Engineer: An arginine flanked by an aspartate and a threonine marks this largely helical site on an OmpR/PhoB-type domain-containing protein from Bacteroidota.

The target sequence is: MNLSIDKEKYLVTKDNVELVLPKKEFEILLLLCSIPGKVFSRKTIFEMVWGNNSKSKDRTVDVHILNIRKKLGNSIIITIKSVGYKVSTQNSTINII

The starting minibinder, 63 residues long, is: MSAFARLMRRVLREVFRKGMNADEALDLAEREAKRNGFSKEGVELLMYIVLLNVEAREEREQQ

The two are predicted to dock like this:
């Protein structure tokens, strides 16, 4: 899968198809892709995307991750159980523009 | 109106009348969809719709 992310246009292109993601989905995807292979905790993702308003049972990140997967495929984001999420580097070629 | 649409309307009405935050709204959506017998996909869809509506309201309130 070829994935291109245009930060200024808030535009994602998957295999030459343009997708407009809701704002939070785009920002989570951009964060994960900024350091490919790094595992980001839910707390870190929430703080980086929403700011200081996170709670210990915050399921908001999980709901957005699920919906990114529904649009981009289940293999784009890997769950590391009890740790967090990372973008897959084995199944994707990622370009941030 | 479908059963899902009636549930969604009821849940959203309660969320906005009570000013629920995202965590509270997601818990309500999950509980209500399960109690009304919806599939895993239906539960996930209601939670997503409710979350997007809460986030849109929060963005409006910040302006």
């Amino acid at each position: 899968m070829n994935l291109s992310i245009d930060k200024e246009k808030y535009l994602v292109t998957k295999d030459n198809v343009e997708l407009v993601l809701p704002k939070k989905e785009f920002e989570i995807l951009l964060l994960l892709c900024s350091i490919p292979g790094k595992v980001f905790s839910r707390k870190t993702i929430f703080e980086m995307v929403w700011g200081n308003n996170s709670k210990s049972k915050d399921r908001t990140v999980d709901v957005h991750i699920l919906n990114i997967r529904k649009k981009l495929g289940n293999s784009i984001i890997i769950t590391i159980k009890s740790v967090g999420y990372k973008v897959s580097t084995q199944n994707s070629t990622i370009n941030i523009i | 109106m479908s059963a899902f649409a009636r549930l969604m309307r009821r849940v959203l009405r309660e969320v906005f009348r009570k000013g629920m935050n995202a965590d509270e709204a997601l818990d309500l959506a999950e509980r209500e969809a399960k109690r009304n017998g919806f599939s895993k996909e239906g539960v996930e869809l209601l939670m997503y719709i409710v979350l997007l509506n809460v986030e849109a309201r929060e963005e409006r309130e910040q302006q």

Analyst: That is target Arg59, which forms salt bridges with binder Asp27 and Glu30. All structures and outcomes here are computed predictions, not experimental measurements.

Engineer: Binder Leu52, on helix 3, grazes target His64. With p.Leu52Phe, would binding suffer?

Analyst: Yes, predicted binding suffers badly. No reliable bound arrangement emerges. The ring may be too bulky, though leucine's faint contact explains little.

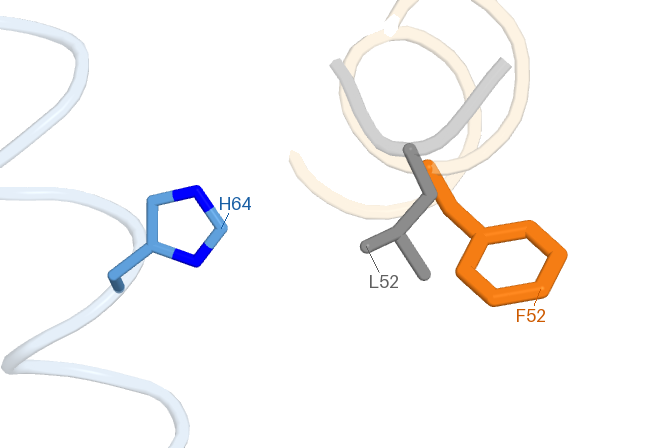
The p.Leu52Phe mutation beside target His64, with the old side chain gray, the new one orange and the target blue. These views use one predicted model apiece and draw its polar contacts as dashes; some don't hold up in repeat predictions, and the text doesn't count them.

Engineer: Binder Asp23, on helix 2, brushes target Lys55, Lys57 and Arg59. Does p.Asp23His strengthen, weaken or preserve binding?

Analyst: Preserves it, by this prediction. Histidine makes no lasting contact, but there is apparently little to lose. Aspartate stays.

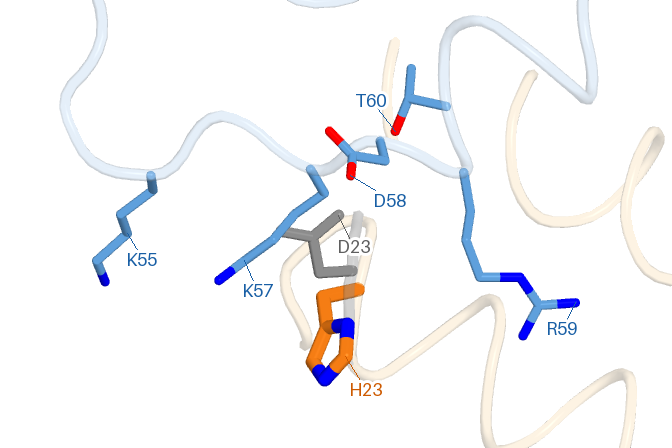
Binder p.Asp23His near target Lys55, Lys57 and Arg59.

Engineer: Predict the consequence of p.Asp23Glu at that same loosely engaged position.

Analyst: Essentially no change in engagement is expected. The longer acid finds no steady partner either, and is not kept.

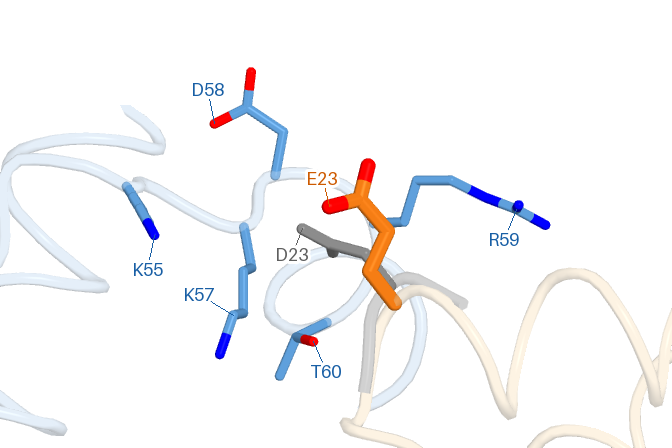
Binder p.Asp23Glu near target Lys55, Lys57 and Arg59.

Engineer: Binder Tyr48, on helix 3, hydrogen-bonds to target Glu25 and Lys71 and rests against Glu25, Val63 and Asn67. Would p.Tyr48His compromise the hold?

Analyst: Yes, severely, in the prediction. The variant has no convincing placement. Histidine is probably too short to reach the partners of tyrosine's hydroxyl.

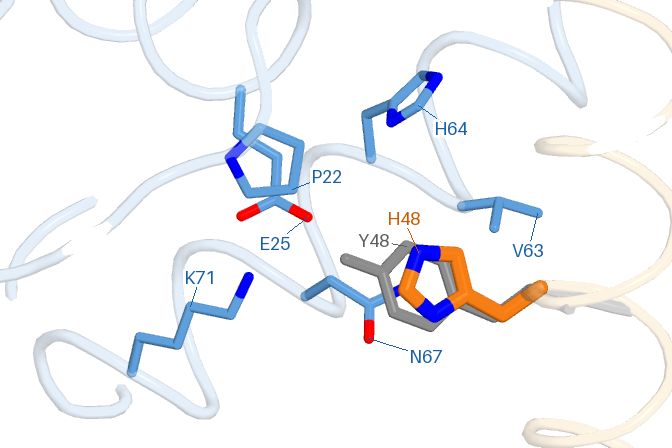
Binder p.Tyr48His among target Glu25, Val63, Asn67 and Lys71.

Engineer: Binder Asn21 sits in a loop without a stable target contact. Would binding suffer with p.Asn21Asp?

Analyst: No, predicted binding improves, and this becomes the working design. Asp21 just reaches target Lys57, while binder Glu55 loses its hydrogen bond to target Trp50. The added negative charge plausibly suits this lysine-rich stretch.

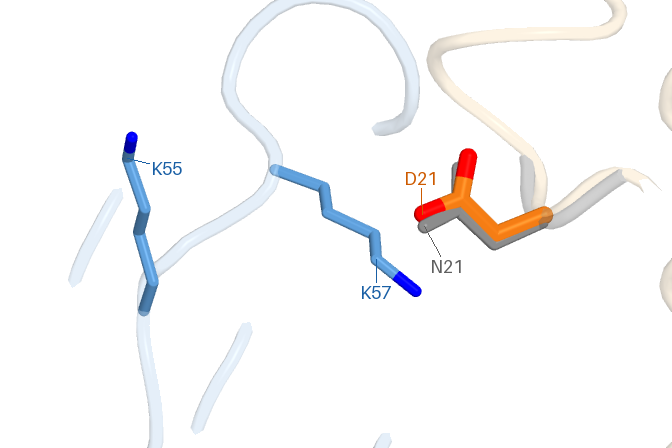
Binder p.Asn21Asp near target Lys55 and Lys57.

Engineer: Binder Glu44, on helix 3, lies against target Leu66 and forms a salt bridge with Lys70. What is your estimate for p.Glu44Ser?

Analyst: It weakens predicted binding. Serine only skims both residues, presumably lacking the reach for one and the charge for the other.

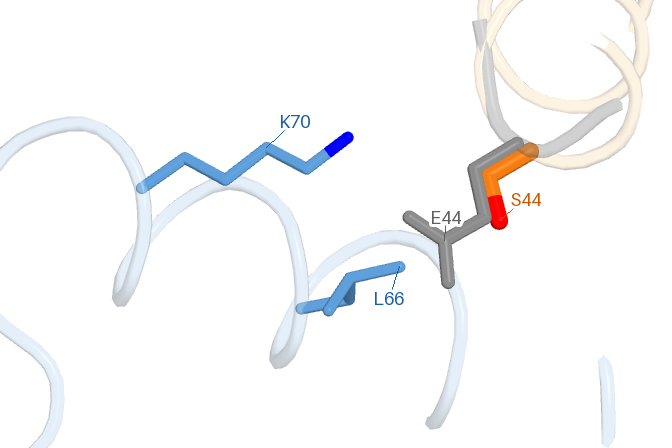
Binder p.Glu44Ser beside target Leu66 and Lys70.

Engineer: Binder Leu52 now lightly touches target Pro22 and His64. Predict the consequence of p.Leu52Phe in this background.

Analyst: Much weaker engagement is expected. Again no trustworthy complex forms, suggesting that even a peripheral position can have limited room.

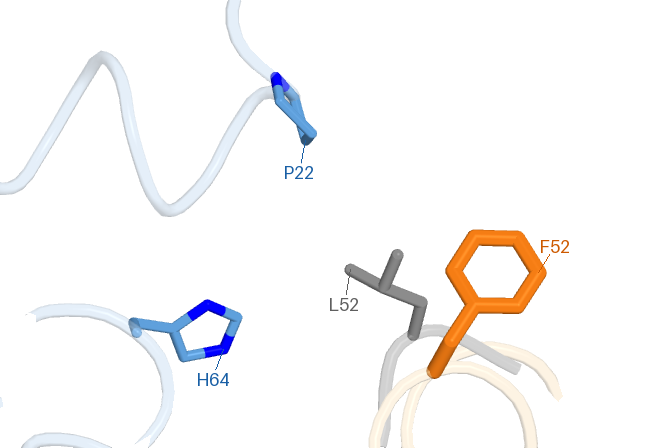
Binder p.Leu52Phe beside target Pro22 and His64.

Engineer: Binder Asp23 now rests against target Lys57. Would p.Asp23Tyr compromise the hold?

Analyst: Yes, the modelled hold loosens. Tyrosine scarcely reaches Lys57, and binder Asp27 loses its salt bridge to target Arg59. With the position more engaged, a large neutral ring seems a poor substitute for an acid.

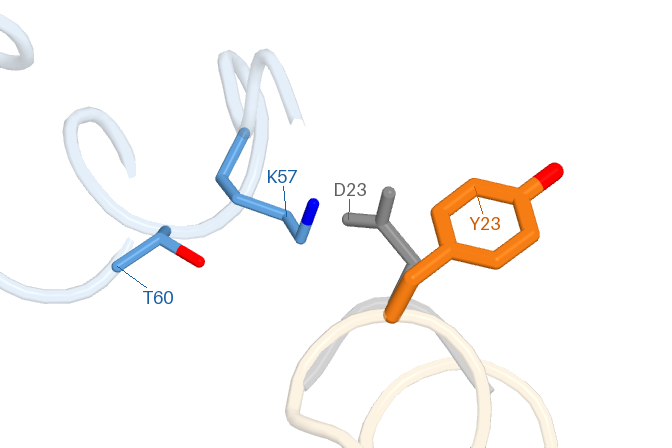
Binder p.Asp23Tyr near target Lys57 and Thr60.

Engineer: Binder Leu26, on helix 2, nestles against target Arg59 and Val63. If p.Leu26Ile were made, would binding suffer?

Analyst: No, computed binding improves, so Ile26 joins Asp21 in the working design. It keeps both contacts, while binder Asp23 gains packing against target Arg59 and hydrogen bonds to the backbone of Arg59 and Thr60. Branching nearer the main chain may let the helix seat more favorably.

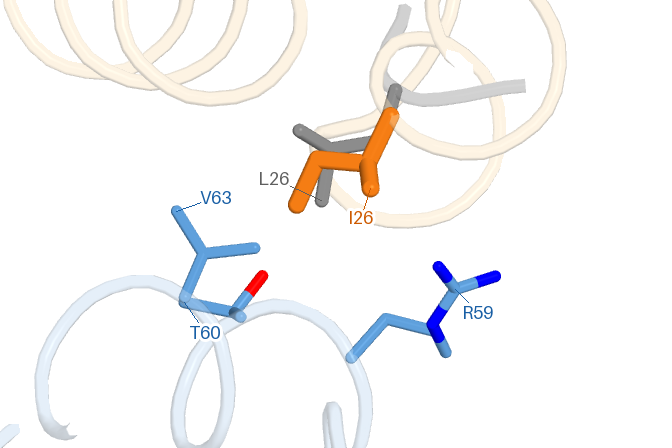
Binder p.Leu26Ile beside target Arg59, Thr60 and Val63.

Engineer: Binder Tyr48 still links target Glu25 and Lys71. Does p.Tyr48Leu strengthen, weaken or preserve binding?

Analyst: Weakens it greatly, by this prediction. Leucine retains packing with target Val63 and Asn67 but loses Glu25 and Lys71. New packing between binder Glu44 and target Lys70 does not compensate, so those polar links probably matter.

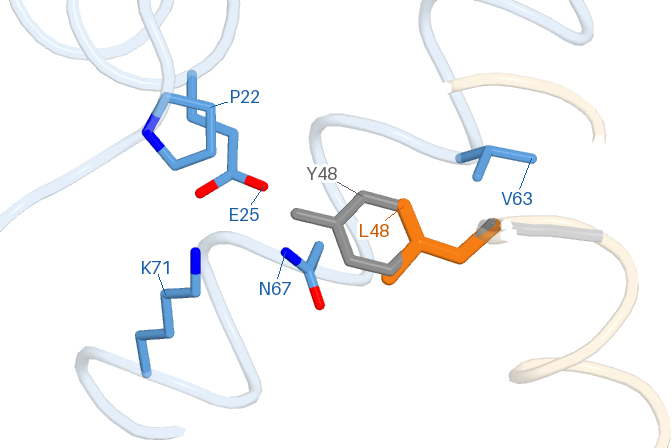
Binder p.Tyr48Leu among target Glu25, Val63, Asn67 and Lys71.

Engineer: Binder Leu51, on helix 3, covers target Thr60, Val63 and His64. Predict the consequence of p.Leu51Ala.

Analyst: Far weaker engagement is predicted. Alanine keeps only a glancing contact with Val63, although binder Glu55 now leans on target Trp50. The truncation likely leaves a hollow in the middle of the interface.

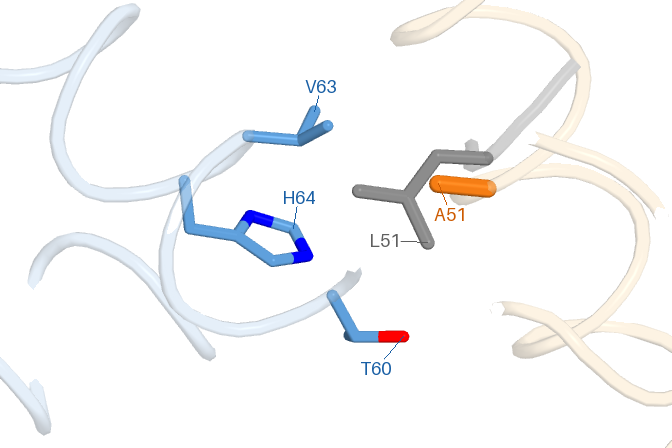
Binder p.Leu51Ala facing target Thr60, Val63 and His64.

Engineer: Binder Ile26 sits against target Arg59 and Val63. Would p.Ile26Trp compromise the hold?

Analyst: Yes, the predicted loss is large. The binder cannot be placed with confidence. A space that accepts leucine or isoleucine probably cannot take an indole ring.

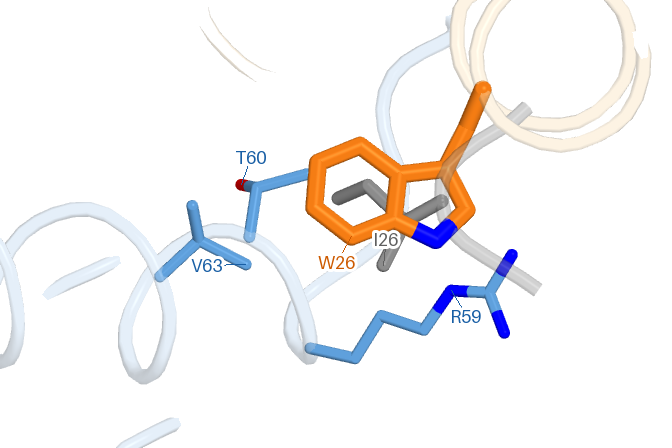
Binder p.Ile26Trp beside target Arg59, Thr60 and Val63.

Engineer: Binder Leu45, on helix 3, has no persistent target contact. Would binding suffer with p.Leu45Arg?

Analyst: No, it is predicted to improve, and the working design takes on Arg45. Arginine has no steady target partner either, so the contacts do not explain the gain.

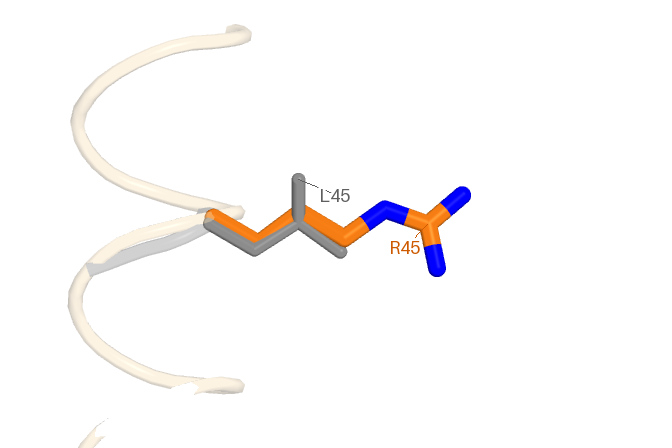
Binder p.Leu45Arg, with no target residue near enough to draw.

Engineer: With Arg45 present, binder Tyr48 keeps its hydrogen bonds to target Glu25 and Lys71. What is your estimate for p.Tyr48Leu now?

Analyst: Predicted binding again weakens sharply. Only the packing with target Val63 and Asn67 survives, reinforcing the inference that hydrophobic contact alone is insufficient here.

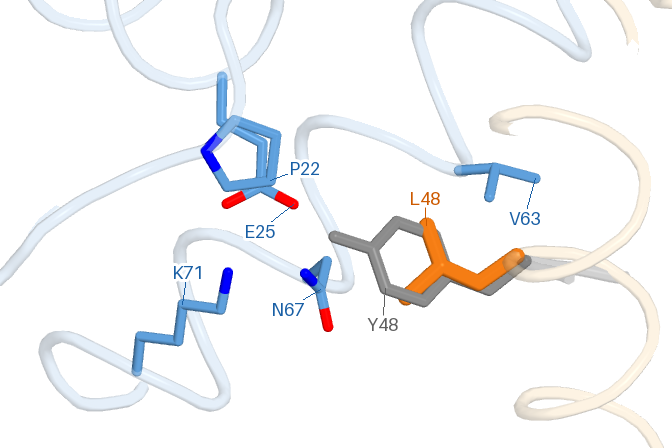
Binder p.Tyr48Leu near target Glu25, Val63, Asn67 and Lys71.

Engineer: Binder Asp23 now lies against target Lys57 and Arg59, hydrogen-bonding to the backbone of Asp58, Arg59 and Thr60 and to Thr60's side chain. Predict the consequence of p.Asp23Glu.

Analyst: Expected engagement is about the same. Glutamate keeps everything but the Asp58 bond, though binder Asp21 loses its packing with target Lys57. Either carboxylate seems to serve, and Asp23 stays.

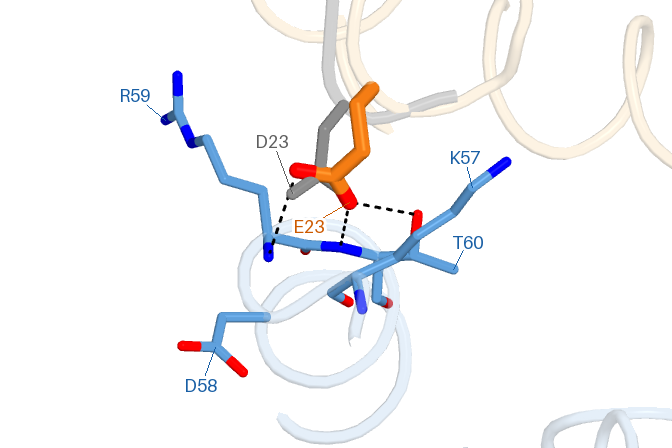
Binder p.Asp23Glu beside target Lys57, Asp58, Arg59 and Thr60.

Engineer: Binder Glu30, on helix 2, forms a salt bridge with target Arg59. Would p.Glu30Asp compromise the hold?

Analyst: Unlikely; the modelled hold stays much the same. The shorter acid keeps the bridge, perhaps because arginine is flexible enough to adjust. The working design retains Glu30.

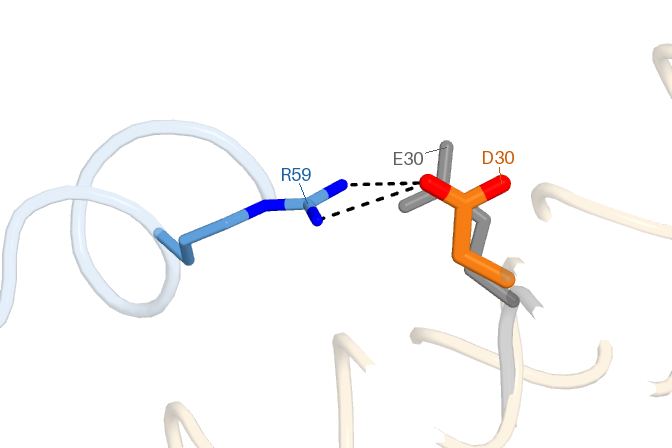
Binder p.Glu30Asp beside target Arg59.

Engineer: Binder Glu55, on helix 3, hydrogen-bonds to target His64. If p.Glu55Val were made, would binding suffer?

Analyst: Yes, predicted binding suffers greatly, leaving no dependable bound structure. Valine's side chain cannot make that bond and is less suited to helices; either could contribute.

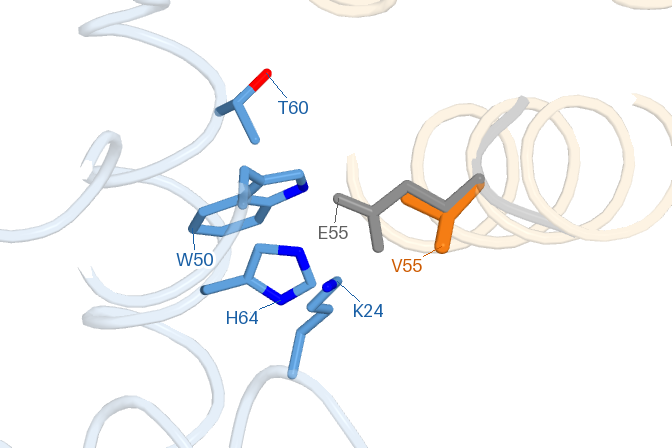
Binder p.Glu55Val overlaid on the working design's pose, near target Lys24, Trp50, Thr60 and His64.

Engineer: Binder Asp23 maintains its network from target Lys57 through Thr60. Does p.Asp23Phe strengthen, weaken or preserve binding?

Analyst: Weakens it severely, by this prediction. Phenylalanine keeps only the Lys57 contact, and binder Asp21 loses its packing there. The missing hydrogen bonds are the likely cause; histidine's neutral result comes from a design without that network.

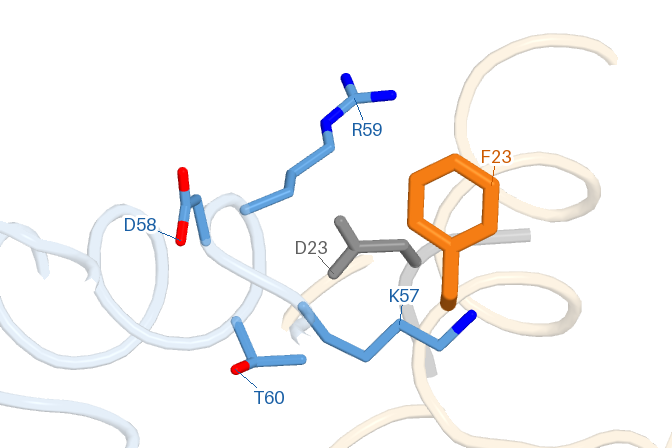
Binder p.Asp23Phe beside target Lys57, Asp58, Arg59 and Thr60.

Engineer: Which design comes out best overall?

Analyst: The one carrying p.Asn21Asp + p.Leu26Ile + p.Leu45Arg. It is predicted to bind far better than the start, with a confidently modelled interface.

Its sequence is: MSAFARLMRRVLREVFRKGMDADEAIDLAEREAKRNGFSKEGVERLMYIVLLNVEAREEREQQ

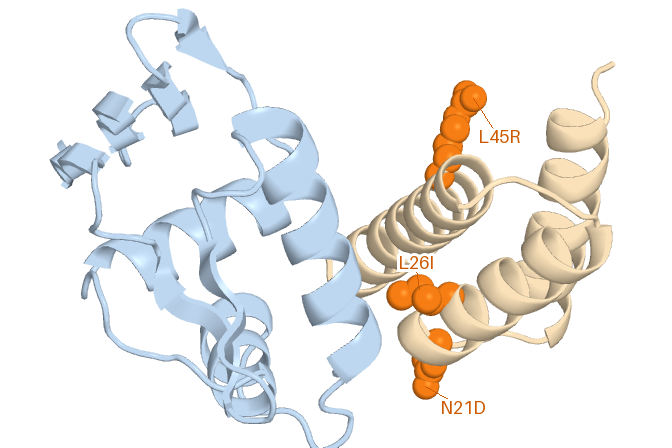
The whole final complex, target pale blue and binder pale orange, with the side chains from p.Asn21Asp + p.Leu26Ile + p.Leu45Arg as orange spheres.

Engineer: What does this target want from a binder?

Analyst: The predictions favor acids around target Lys57 and Arg59. Binder Asp21 meets the lysine, Asp27 and either acid at 30 pair with the arginine, and either acid at 23 bonds to the target backbone. Around target Val63 they favor aliphatic packing from binder Ile26 and Leu51, joined by the untested Met47.

Along binder helix 3, they favor Tyr48 reaching target Glu25 and Lys71, Glu44 pairing with target Lys70, and Glu55 bonding to target His64. Arginine beats leucine at binder position 45, for unclear reasons.

They disfavor phenylalanine or tyrosine at binder position 23, tryptophan at 26 and phenylalanine at 52, as well as shorter side chains that give up the contacts of 44, 48, 51 or 55.